# Editing a minibinder against a DUF3870 domain

The binder covered a face of a DUF3870 domain-containing protein from Clostridiaceae, where strands carrying aromatic, small hydrophobic and acidic side chains lay among loops and helices. Two helices of the 93-residue minibinder rested across this surface.

Target sequence: MGVIELYKNQVFLTGYAKLPEGITARELYGVVALAMTVDKCTGEILDVEPTLSTYLGRTFVKELLVGEKISDLNQLEMKVKKHYFGSAKKAILTTIKMCHKNFSKINGKLV

Starting binder: NEESAESALEADRRIRMLFQMLAELAAMLESFAEGGDDDGDEEDEEFSPEIAIAAVEAILAQLKSEGIKLSPRQYAILQRAARVVEEARRRSQ

The predicted pose of the binder on its target:
């Protein structure tokens, strides 16, 4: 079966960030966590799961990032800044930066 | 029907990722408690025990809202995370 083999060379990356003071959604608890699976060889983002409270918010963020390269931080940040205006925007940007940094450590250099 | 099956698969995917994050956070919090070394690992200033505690709580709330039936392994992960957060809070007064 080809589907399972498509995920053989994946890495799991995480990032965590505070929400700005005064933003209190019960489901967020003052922090956003974001996980992604990334192709180890190409850096392609394959899946994304942020701890946002709504299906729509989670899906929107996932669709912005899936297919992009985690190594291309500027592109990822541009897409989020251009399209995502939810209260967690800043926290999401921080979590993406953390995933990018962690991916770079795996490869030993920026790609 | 197919929409229901795909929604269930998406929820299952999300639950797996949430538990993976929870297990990693619990391990990191245990490492903070066990470290004992105060050399100031300040490379990652944005990540701290306070943020890790809050992240665990956010994930636990998301899992609770899913209303899932837990496997023994998932239950063990939740119990570990809850214990570690309780201990970490006592230390970071």
């Amino acid at each position: 079966m080809g589907v399972i083999e498509l995920y053989k060379n994946q890495v799991f990356l995480t990032g965590y960030a505070k929400l700005p003071e005064g933003i209190t959604a019960r489901e967020l608890y003052g922090v956003v966590a974001l996980a992604m699976t990334v192709d180890k060889c190409t850096g392609e983002i394959l899946d994304v799961e942020p701890t946002l409270s709504t299906y729509l918010g989670r899906t929107f963020v996932k669709e912005l990032l899936v297919g992009e390269k985690i190594s291309d931080l500027n592109q990822l940040e541009m897409k989020v800044k251009k399209h995502y205006f939810g209260s967690a925007k800043k926290a999401i940007l921080t979590t993406i930066k953390m995933c990018h940094k962690n991916f770079s450590k795996i490869n030993g250099k920026l790609v | 029907n197919e929409e229901s099956a795909e929604s269930a698969l998406e929820a299952d995917r999300r639950i797996r990722m949430l538990f993976q994050m929870l297990a990693e956070l619990a391990a990191m919090l245990e490492s903070f408690a066990e470290g004992g070394d105060d050399d100031g690992d300040e490379e990652d200033e944005e990540f701290s025990p306070e943020i890790a505690i809050a992240a665990v709580e956010a994930i636990l709330a998301q899992l609770k809202s899913e209303g899932i039936k837990l496997s023994p392994r998932q239950y063990a992960i939740l119990q570990r995370a809850a214990r570690v957060v309780e201990e970490a809070r006592r230390r970071s007064q």

All structures and effects described here came from computational prediction, and none was measured. Each mutant was built on the current lead, initially the starting binder, and compared with it. Residues belong to the binder unless assigned to the target.

## Mutant 1

Glycine went in place of Gln20, which lay against target Phe12. Away from the interface, asparagine replaced Ser48, lysine Ala82 and glutamine Glu86.

These edits were predicted to stabilize the complex, and the mutant became the current lead. Gly20 only grazed target Phe12, but Met17 reached target Thr37 and Met21 reached target Leu34, while Phe47 left target Tyr16. Removing a side chain may have let helix 1 settle closer, though no edit was tested alone.

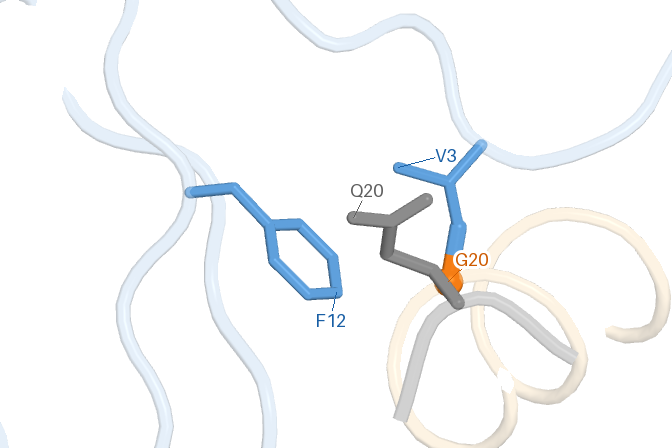
Glycine in place of Gln20 near target Val3 and Phe12, with the old side chain gray, the new residue orange and the target blue. The close-ups each come from a single predicted structure, whose polar contacts are dashed; the text counts only contacts that most of the models share.

## Mutant 2

Histidine went in place of Met21, which rested on target Phe12, Ala33, Leu34 and Ala35. Phenylalanine replaced Arg16, which brushed target Tyr7; lysine replaced Ile59, near target Ala33 and Thr51; and valine replaced the noncontacting Phe19.

Predicted affinity fell sharply, and no reliable binding arrangement emerged. Polar histidine and charged lysine probably suited this largely hydrophobic patch poorly.

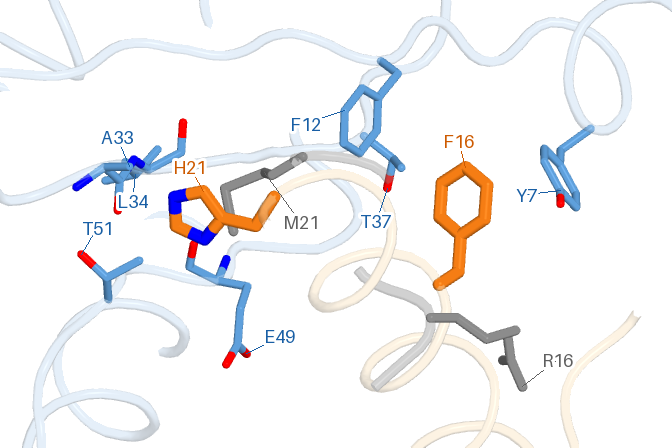
Histidine at 21 and phenylalanine at 16, with target Tyr7, Phe12, Ala33 and Leu34.

## Mutant 3

Phenylalanine went in place of Glu24, which hydrogen-bonded to target Thr14 and Tyr16. Tyrosine replaced Leu18, which skimmed target Glu49 and Thr51, and valine again replaced Phe19.

The mutant underperformed the current lead in the prediction. Tyr18 hydrogen-bonded to target Glu49, but Phe24 could not bond to the two target hydroxyls, and Met17 and Met21 both left target Phe12. These losses apparently outweighed the new bond.

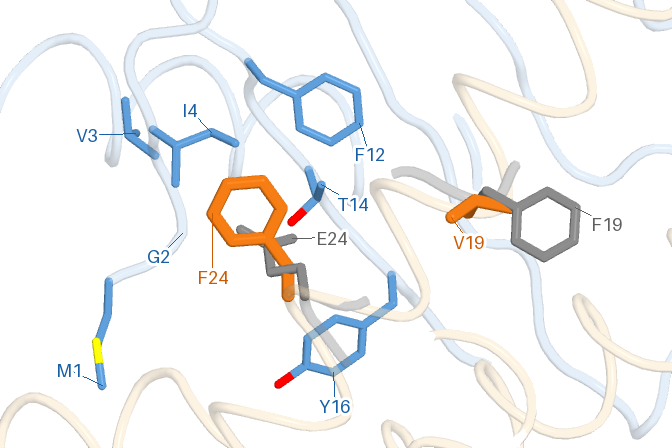
Phenylalanine at 24 and valine at 19, with target Phe12, Thr14 and Tyr16.

## Mutant 4

Leucine went in place of Met17, which stretched across target Phe12, Ala35 to Thr37 and Asp47 to Glu49. Leucine also replaced Gln62, which hydrogen-bonded to the backbone of target Thr51. Tyrosine replaced Phe19 and isoleucine Glu46, both outside the interface.

The modelled complex was destabilized. Leu17 retained only target Phe12, Asp47 and Glu49, and Leu62 could not form the hydrogen bond. Shorter, branched leucine seemed to lack methionine's reach.

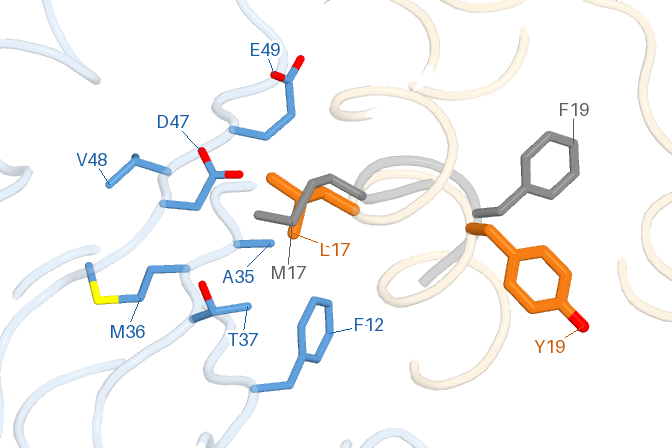
Leucine at 17 and tyrosine at 19, with target Phe12, Ala35, Thr37 and Glu49.

## Mutant 5

Asparagine went in place of Glu57 and glycine in place of Ala58, both of which leaned on target Tyr29. Valine replaced Ile59 at the margin, and lysine the noncontacting Glu46.

Predicted affinity stayed about the same, and the lead was kept. Asn57 still met target Tyr29, while Gly58 scarcely did. This part of helix 2 appeared to tolerate smaller residues.

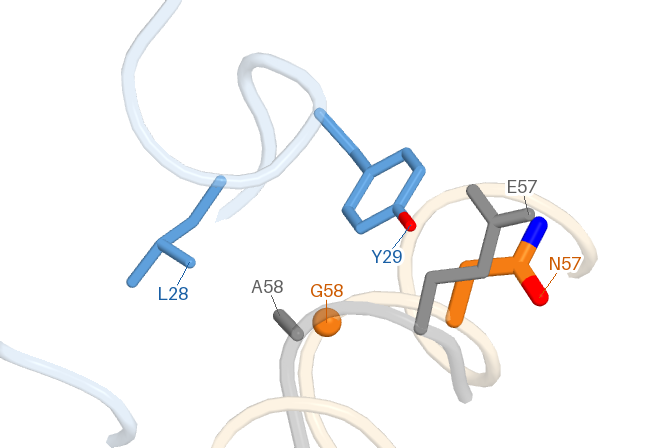
Glycine at 58 and asparagine at 57 beside target Leu28 and Tyr29.

## Mutant 6

Glycine went in place of Arg13, which formed salt bridges with target Asp47 and Glu49. Lysine replaced Gln62, the partner of target Thr51; leucine replaced Arg16, near target Tyr7; and alanine replaced Glu57, on target Tyr29.

The mutant was predicted to fall far short of the current lead. Gly13 made no lasting contact, Arg14 lost its own bridge to target Glu49, and the new lysine sat near the like charge of target Arg58. Lost attraction and added repulsion probably combined.

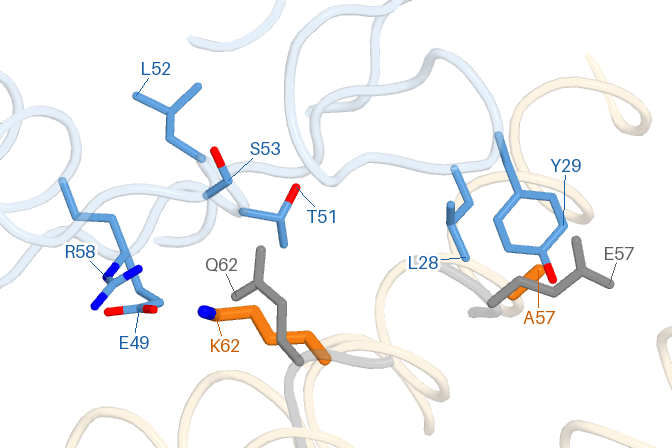
Lysine at 62 and alanine at 57, with target Tyr29, Thr51 and Arg58.

## Mutant 7

Tyrosine went in place of the salt-bridging Arg13, leucine in place of Met21 on the hydrophobic patch, and phenylalanine in place of Leu25 on target Tyr16. Valine replaced the marginal Ile59.

The edits strongly destabilized the predicted complex, leaving its geometry uncertain. Valine at 59 had been tolerated in mutant 5, so suspicion fell on the lost charge and altered shapes along helix 1.

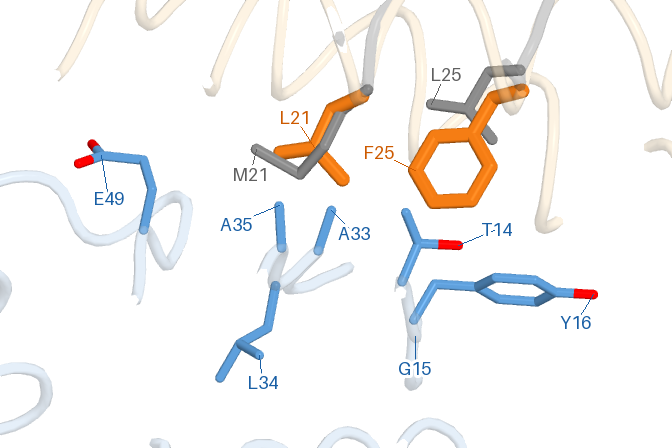
Leucine at 21 and phenylalanine at 25, with target Thr14, Tyr16, Ala33 and Ala35.

## Mutant 8

Glutamate went in place of Ala54, which touched target Val31. Phenylalanine replaced Ala58, on target Tyr29, and isoleucine replaced Ala61, at the same edge.

Computed affinity was essentially unchanged, so the lead stood. Glu54 formed a salt bridge with target Lys18, Phe58 extended to target Val31 and Thr51, and Ile61 met target Leu28 and Tyr29. However, Met17 left target Thr37 and Met21 left target Phe12. Gains on helix 2 may have been offset on helix 1.

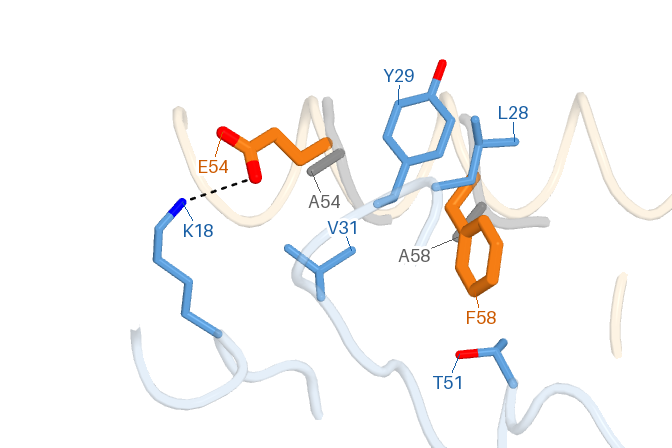
Phenylalanine at 58 and glutamate at 54, with target Lys18, Tyr29, Val31 and Thr51.

## Mutant 9

Aspartate went in place of Glu24, the hydrogen-bonding partner of target Thr14 and Tyr16. Glutamates replaced Ser7 and Leu9, neither of which touched the target consistently.

The mutant was predicted to outbind the current lead and took its place. Asp24 kept both hydrogen bonds and added one to the backbone of target Gly2, although Glu10 lost its salt bridge with target Lys62. The shorter acid plausibly fitted better, but the new glutamates could have helped without making contact.

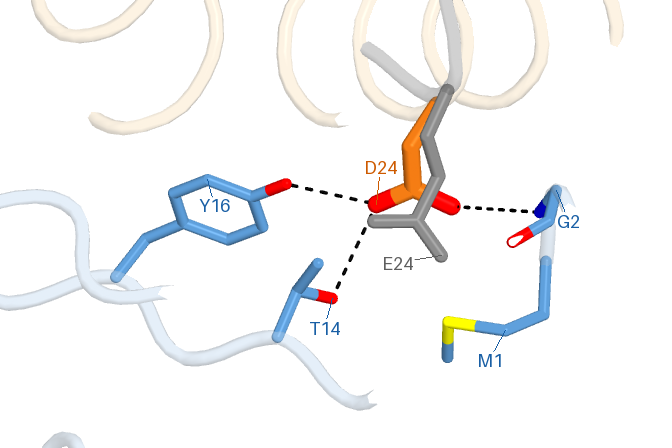
Aspartate in place of Glu24 among target Met1, Gly2, Thr14 and Tyr16.

## Mutant 10

Glutamine went in place of Ala58, now against target Leu28 and Tyr29. Histidine replaced Leu18, which skimmed target Glu49 and Thr51, and alanine replaced the noncontacting Arg91.

The predicted complex became less stable. Gln58 hydrogen-bonded to target Val31 and Thr51, and His18 met target Glu49, while Ala55 left target Tyr16. The new bonds may not have repaid the cost of stripping water from polar groups.

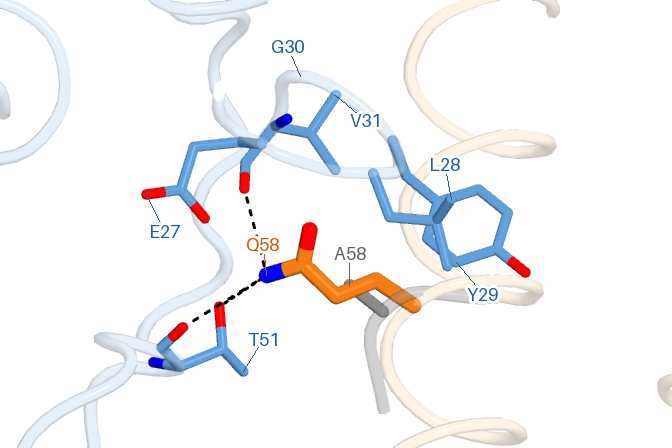
Glutamine in place of Ala58, with target Leu28, Tyr29, Val31 and Thr51.

## Mutant 11

Lysine went in place of the salt-bridging Arg13, and glutamate in place of Arg16, now clear of the target. Methionines replaced Leu25, on target Tyr16, and Ala58, on target Leu28 and Tyr29.

Modelled affinity dropped steeply. Met58 gained contacts, but Lys13 merely brushed target Asp47, and Asp24 lost its bond to target Tyr16. Positive charge alone seemed insufficient at 13, perhaps because arginine's broad guanidinium group was needed to span both acids.

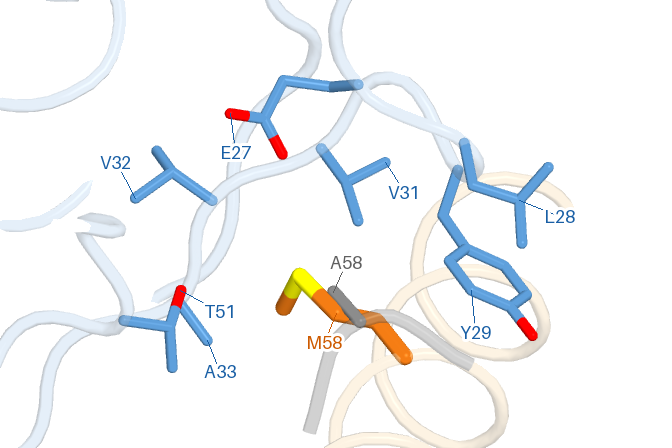
Methionine in place of Ala58, with target Tyr29, Val31, Val32 and Thr51.

## Mutant 12

Histidine again went in place of Leu18, beside target Glu49 and Thr51. Glycine replaced Ala27 and leucine Arg89, both off the interface.

The prediction put this mutant behind the current lead. His18 lay against target Glu49, but Gln62 lost its backbone hydrogen bond and Glu45 its salt bridge with target Lys101. Alongside mutants 3 and 10, this suggested that polar rings suited position 18 poorly, though glycine could also have loosened the helix.

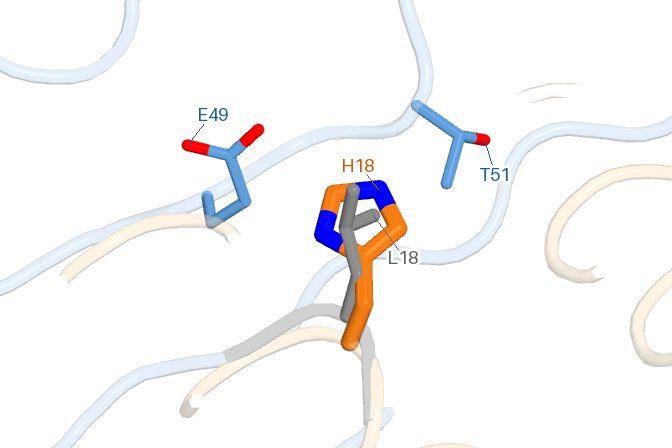
Histidine in place of Leu18 beside target Glu49 and Thr51.

## Mutant 13

Valines went in place of Met21, on the hydrophobic patch, and Ile51, on target Tyr16 and Lys18. Tyrosine replaced Ala58, beside target Leu28 and Tyr29.

These edits destabilized the computed complex. Val51 kept its partners and Tyr58 bonded to the backbone of target Thr51, but Gln62 lost that bond and Val21 reached only target Ala35. Valine was probably too short to cover the patch.

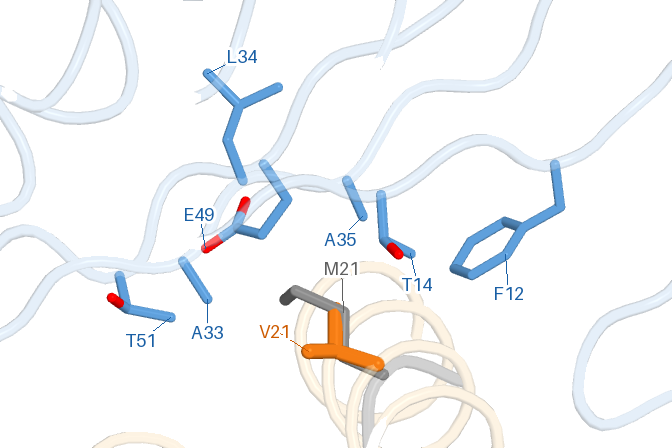
Valine in place of Met21, with target Phe12, Ala33, Leu34 and Ala35.

## Mutant 14

Tyrosine went in place of Arg14, which formed a salt bridge with target Glu49 and lay against target Arg58. Leucine replaced the far-reaching Met17, while valine replaced Ile51 and aspartate Ala55, both on target Tyr16.

Expected affinity was much lower, and the binder could not be placed with confidence. Losing a salt bridge and pressing a charge against an aromatic ring were both plausible causes.

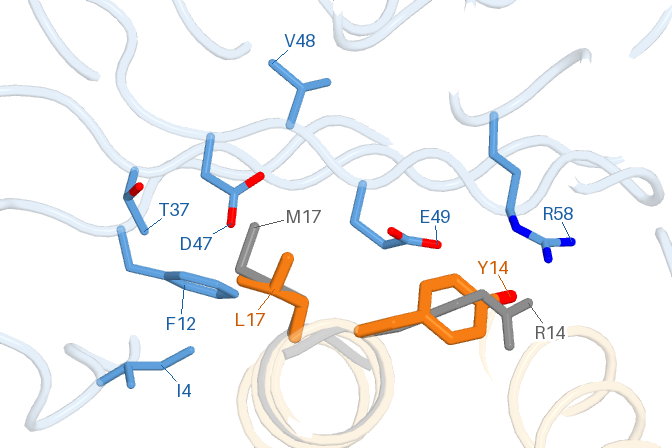
Leucine at 17 and tyrosine at 14, laid onto the earlier design's pose, with target Phe12, Asp47, Glu49 and Arg58.

## Mutant 15

Methionine went in place of Arg13 and tryptophan in place of Arg14, the two partners of target Glu49. Valine replaced Met21 on the hydrophobic patch.

The mutant trailed the current lead badly in the prediction, with no dependable docking. Mutant 13 had suffered less with the same valine, suggesting that leaving the target's acids unpaired added to the damage.

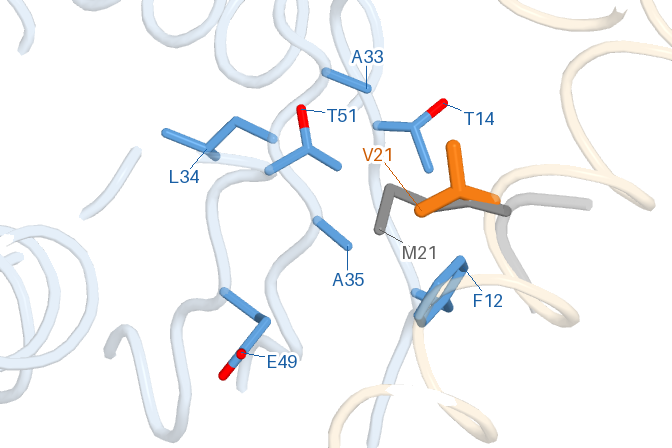
Valine in place of Met21, with target Phe12, Thr14, Ala33 and Ala35.

## Mutant 16

Asparagines went in place of Asp24, bonded to target Gly2, Thr14 and Tyr16, and Gln62, bonded to target Thr51. Leucine replaced Glu57, on target Tyr29, and valine the marginal Ile59.

The complex was predicted to be less stable. Asn24 kept only its bond to target Thr14, and Asn62 touched target Thr51 without bonding. The first site seemed to prefer a carboxylate and the second a longer amide.

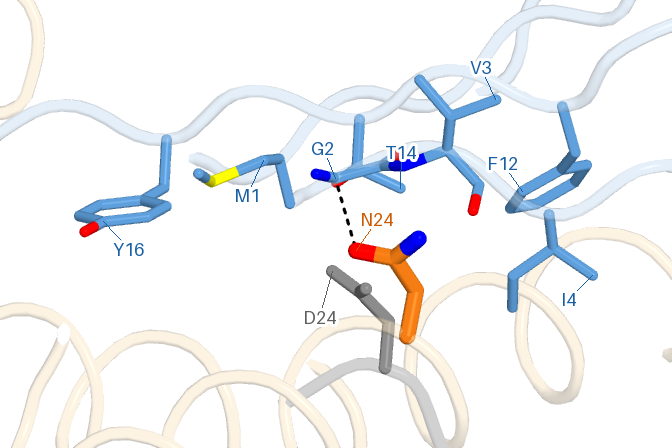
Asparagine in place of Asp24, with target Gly2, Thr14 and Tyr16.

## Mutant 17

Tyrosine went in place of Met21 on the hydrophobic patch, and lysine in place of the hydrogen-bonding Asp24. Asparagine replaced Ala61, against target Glu27, and threonine replaced Gln62, against target Thr51.

Predicted affinity collapsed, and no trustworthy arrangement was found. A rigid ring may have fitted poorly at 21, and lysine could not accept the hydrogen bonds that aspartate had.

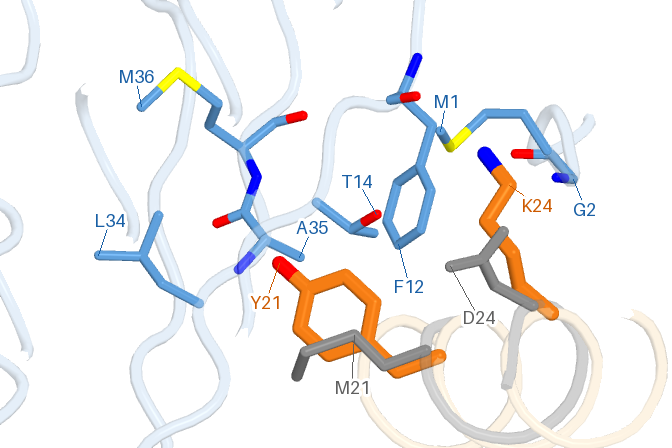
Tyrosine at 21 and lysine at 24, laid onto the earlier design's pose, with target Gly2, Phe12, Thr14 and Ala35.

## Mutant 18

Arginine went in place of Ala61, which touched target Glu27, and asparagine in place of Gln62, bonded to target Thr51. Glycine replaced Ser65 and glutamate Gln79, both without contacts.

As modelled, the mutant underperformed the current lead. Arg61 found no stable partner, Asn62 again missed the hydrogen bond, and Glu57 and Ala58 left target Tyr29. As in mutant 16, shortening residue 62 may have loosened this end of helix 2.

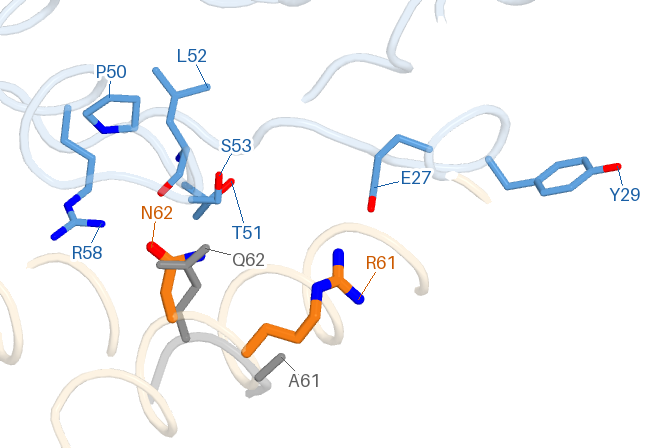
Asparagine at 62 and arginine at 61, with target Glu27, Tyr29 and Thr51.

## Mutant 19

Phenylalanine went in place of Arg14, the partner of target Glu49; valine in place of the hydrogen-bonding Asp24; and tryptophan in place of Ala58, on target Leu28 and Tyr29.

The predicted complex was greatly destabilized, with no well-defined geometry. Removing polar anchors from both ends of helix 1's binding face was the likeliest explanation.

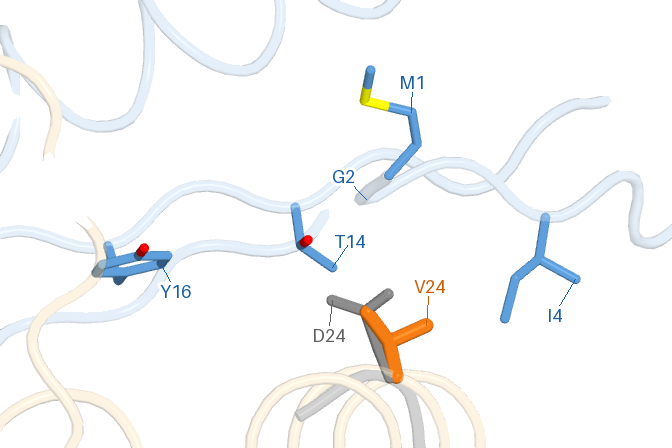
Valine in place of Asp24, with target Gly2, Thr14 and Tyr16.

## What the target favored

Mutant 9 was the best design, with a confidently modelled interface and better predicted binding than the start. It carried Glu7, Glu9 and Asp24, plus Gly20, Asn48, Lys82 and Gln86 from mutant 1.

Final binder: NEESAEEAEEADRRIRMLFGMLADLAAMLESFAEGGDDDGDEEDEEFNPEIAIAAVEAILAQLKSEGIKLSPRQYAILQRAKRVVQEARRRSQ

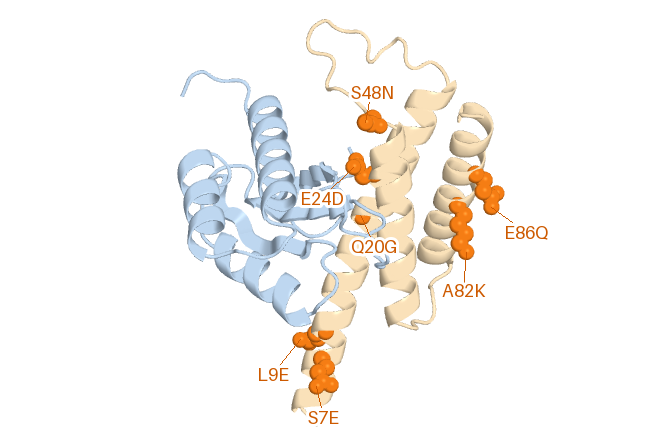
The final complex, with the target pale blue, the binder pale orange and side chains that differ from the start as orange spheres.

Because edits came in groups, each preference remained an inference. On helix 1, the predictions favored arginines at 13 and 14 facing target Asp47 and Glu49, and long, flexible methionines at 17 and 21 over the patch around target Phe12 and Ala35. They also favored leucine at 18 and 25, little bulk at 20, and aspartate at 24 to bond with target Gly2, Thr14 and Tyr16.

On helix 2, they favored glutamine at 62 to reach the backbone of target Thr51, with hydrophobic residues at 51 and 55 against target Tyr16. Position 58 tolerated both glycine and phenylalanine, but no mutant that enlarged it came out ahead.

The predictions argued against replacing either arginine, putting branched or ring-bearing side chains in place of the methionines, removing the acid at 24, or giving up these established contacts for new ones at the rim.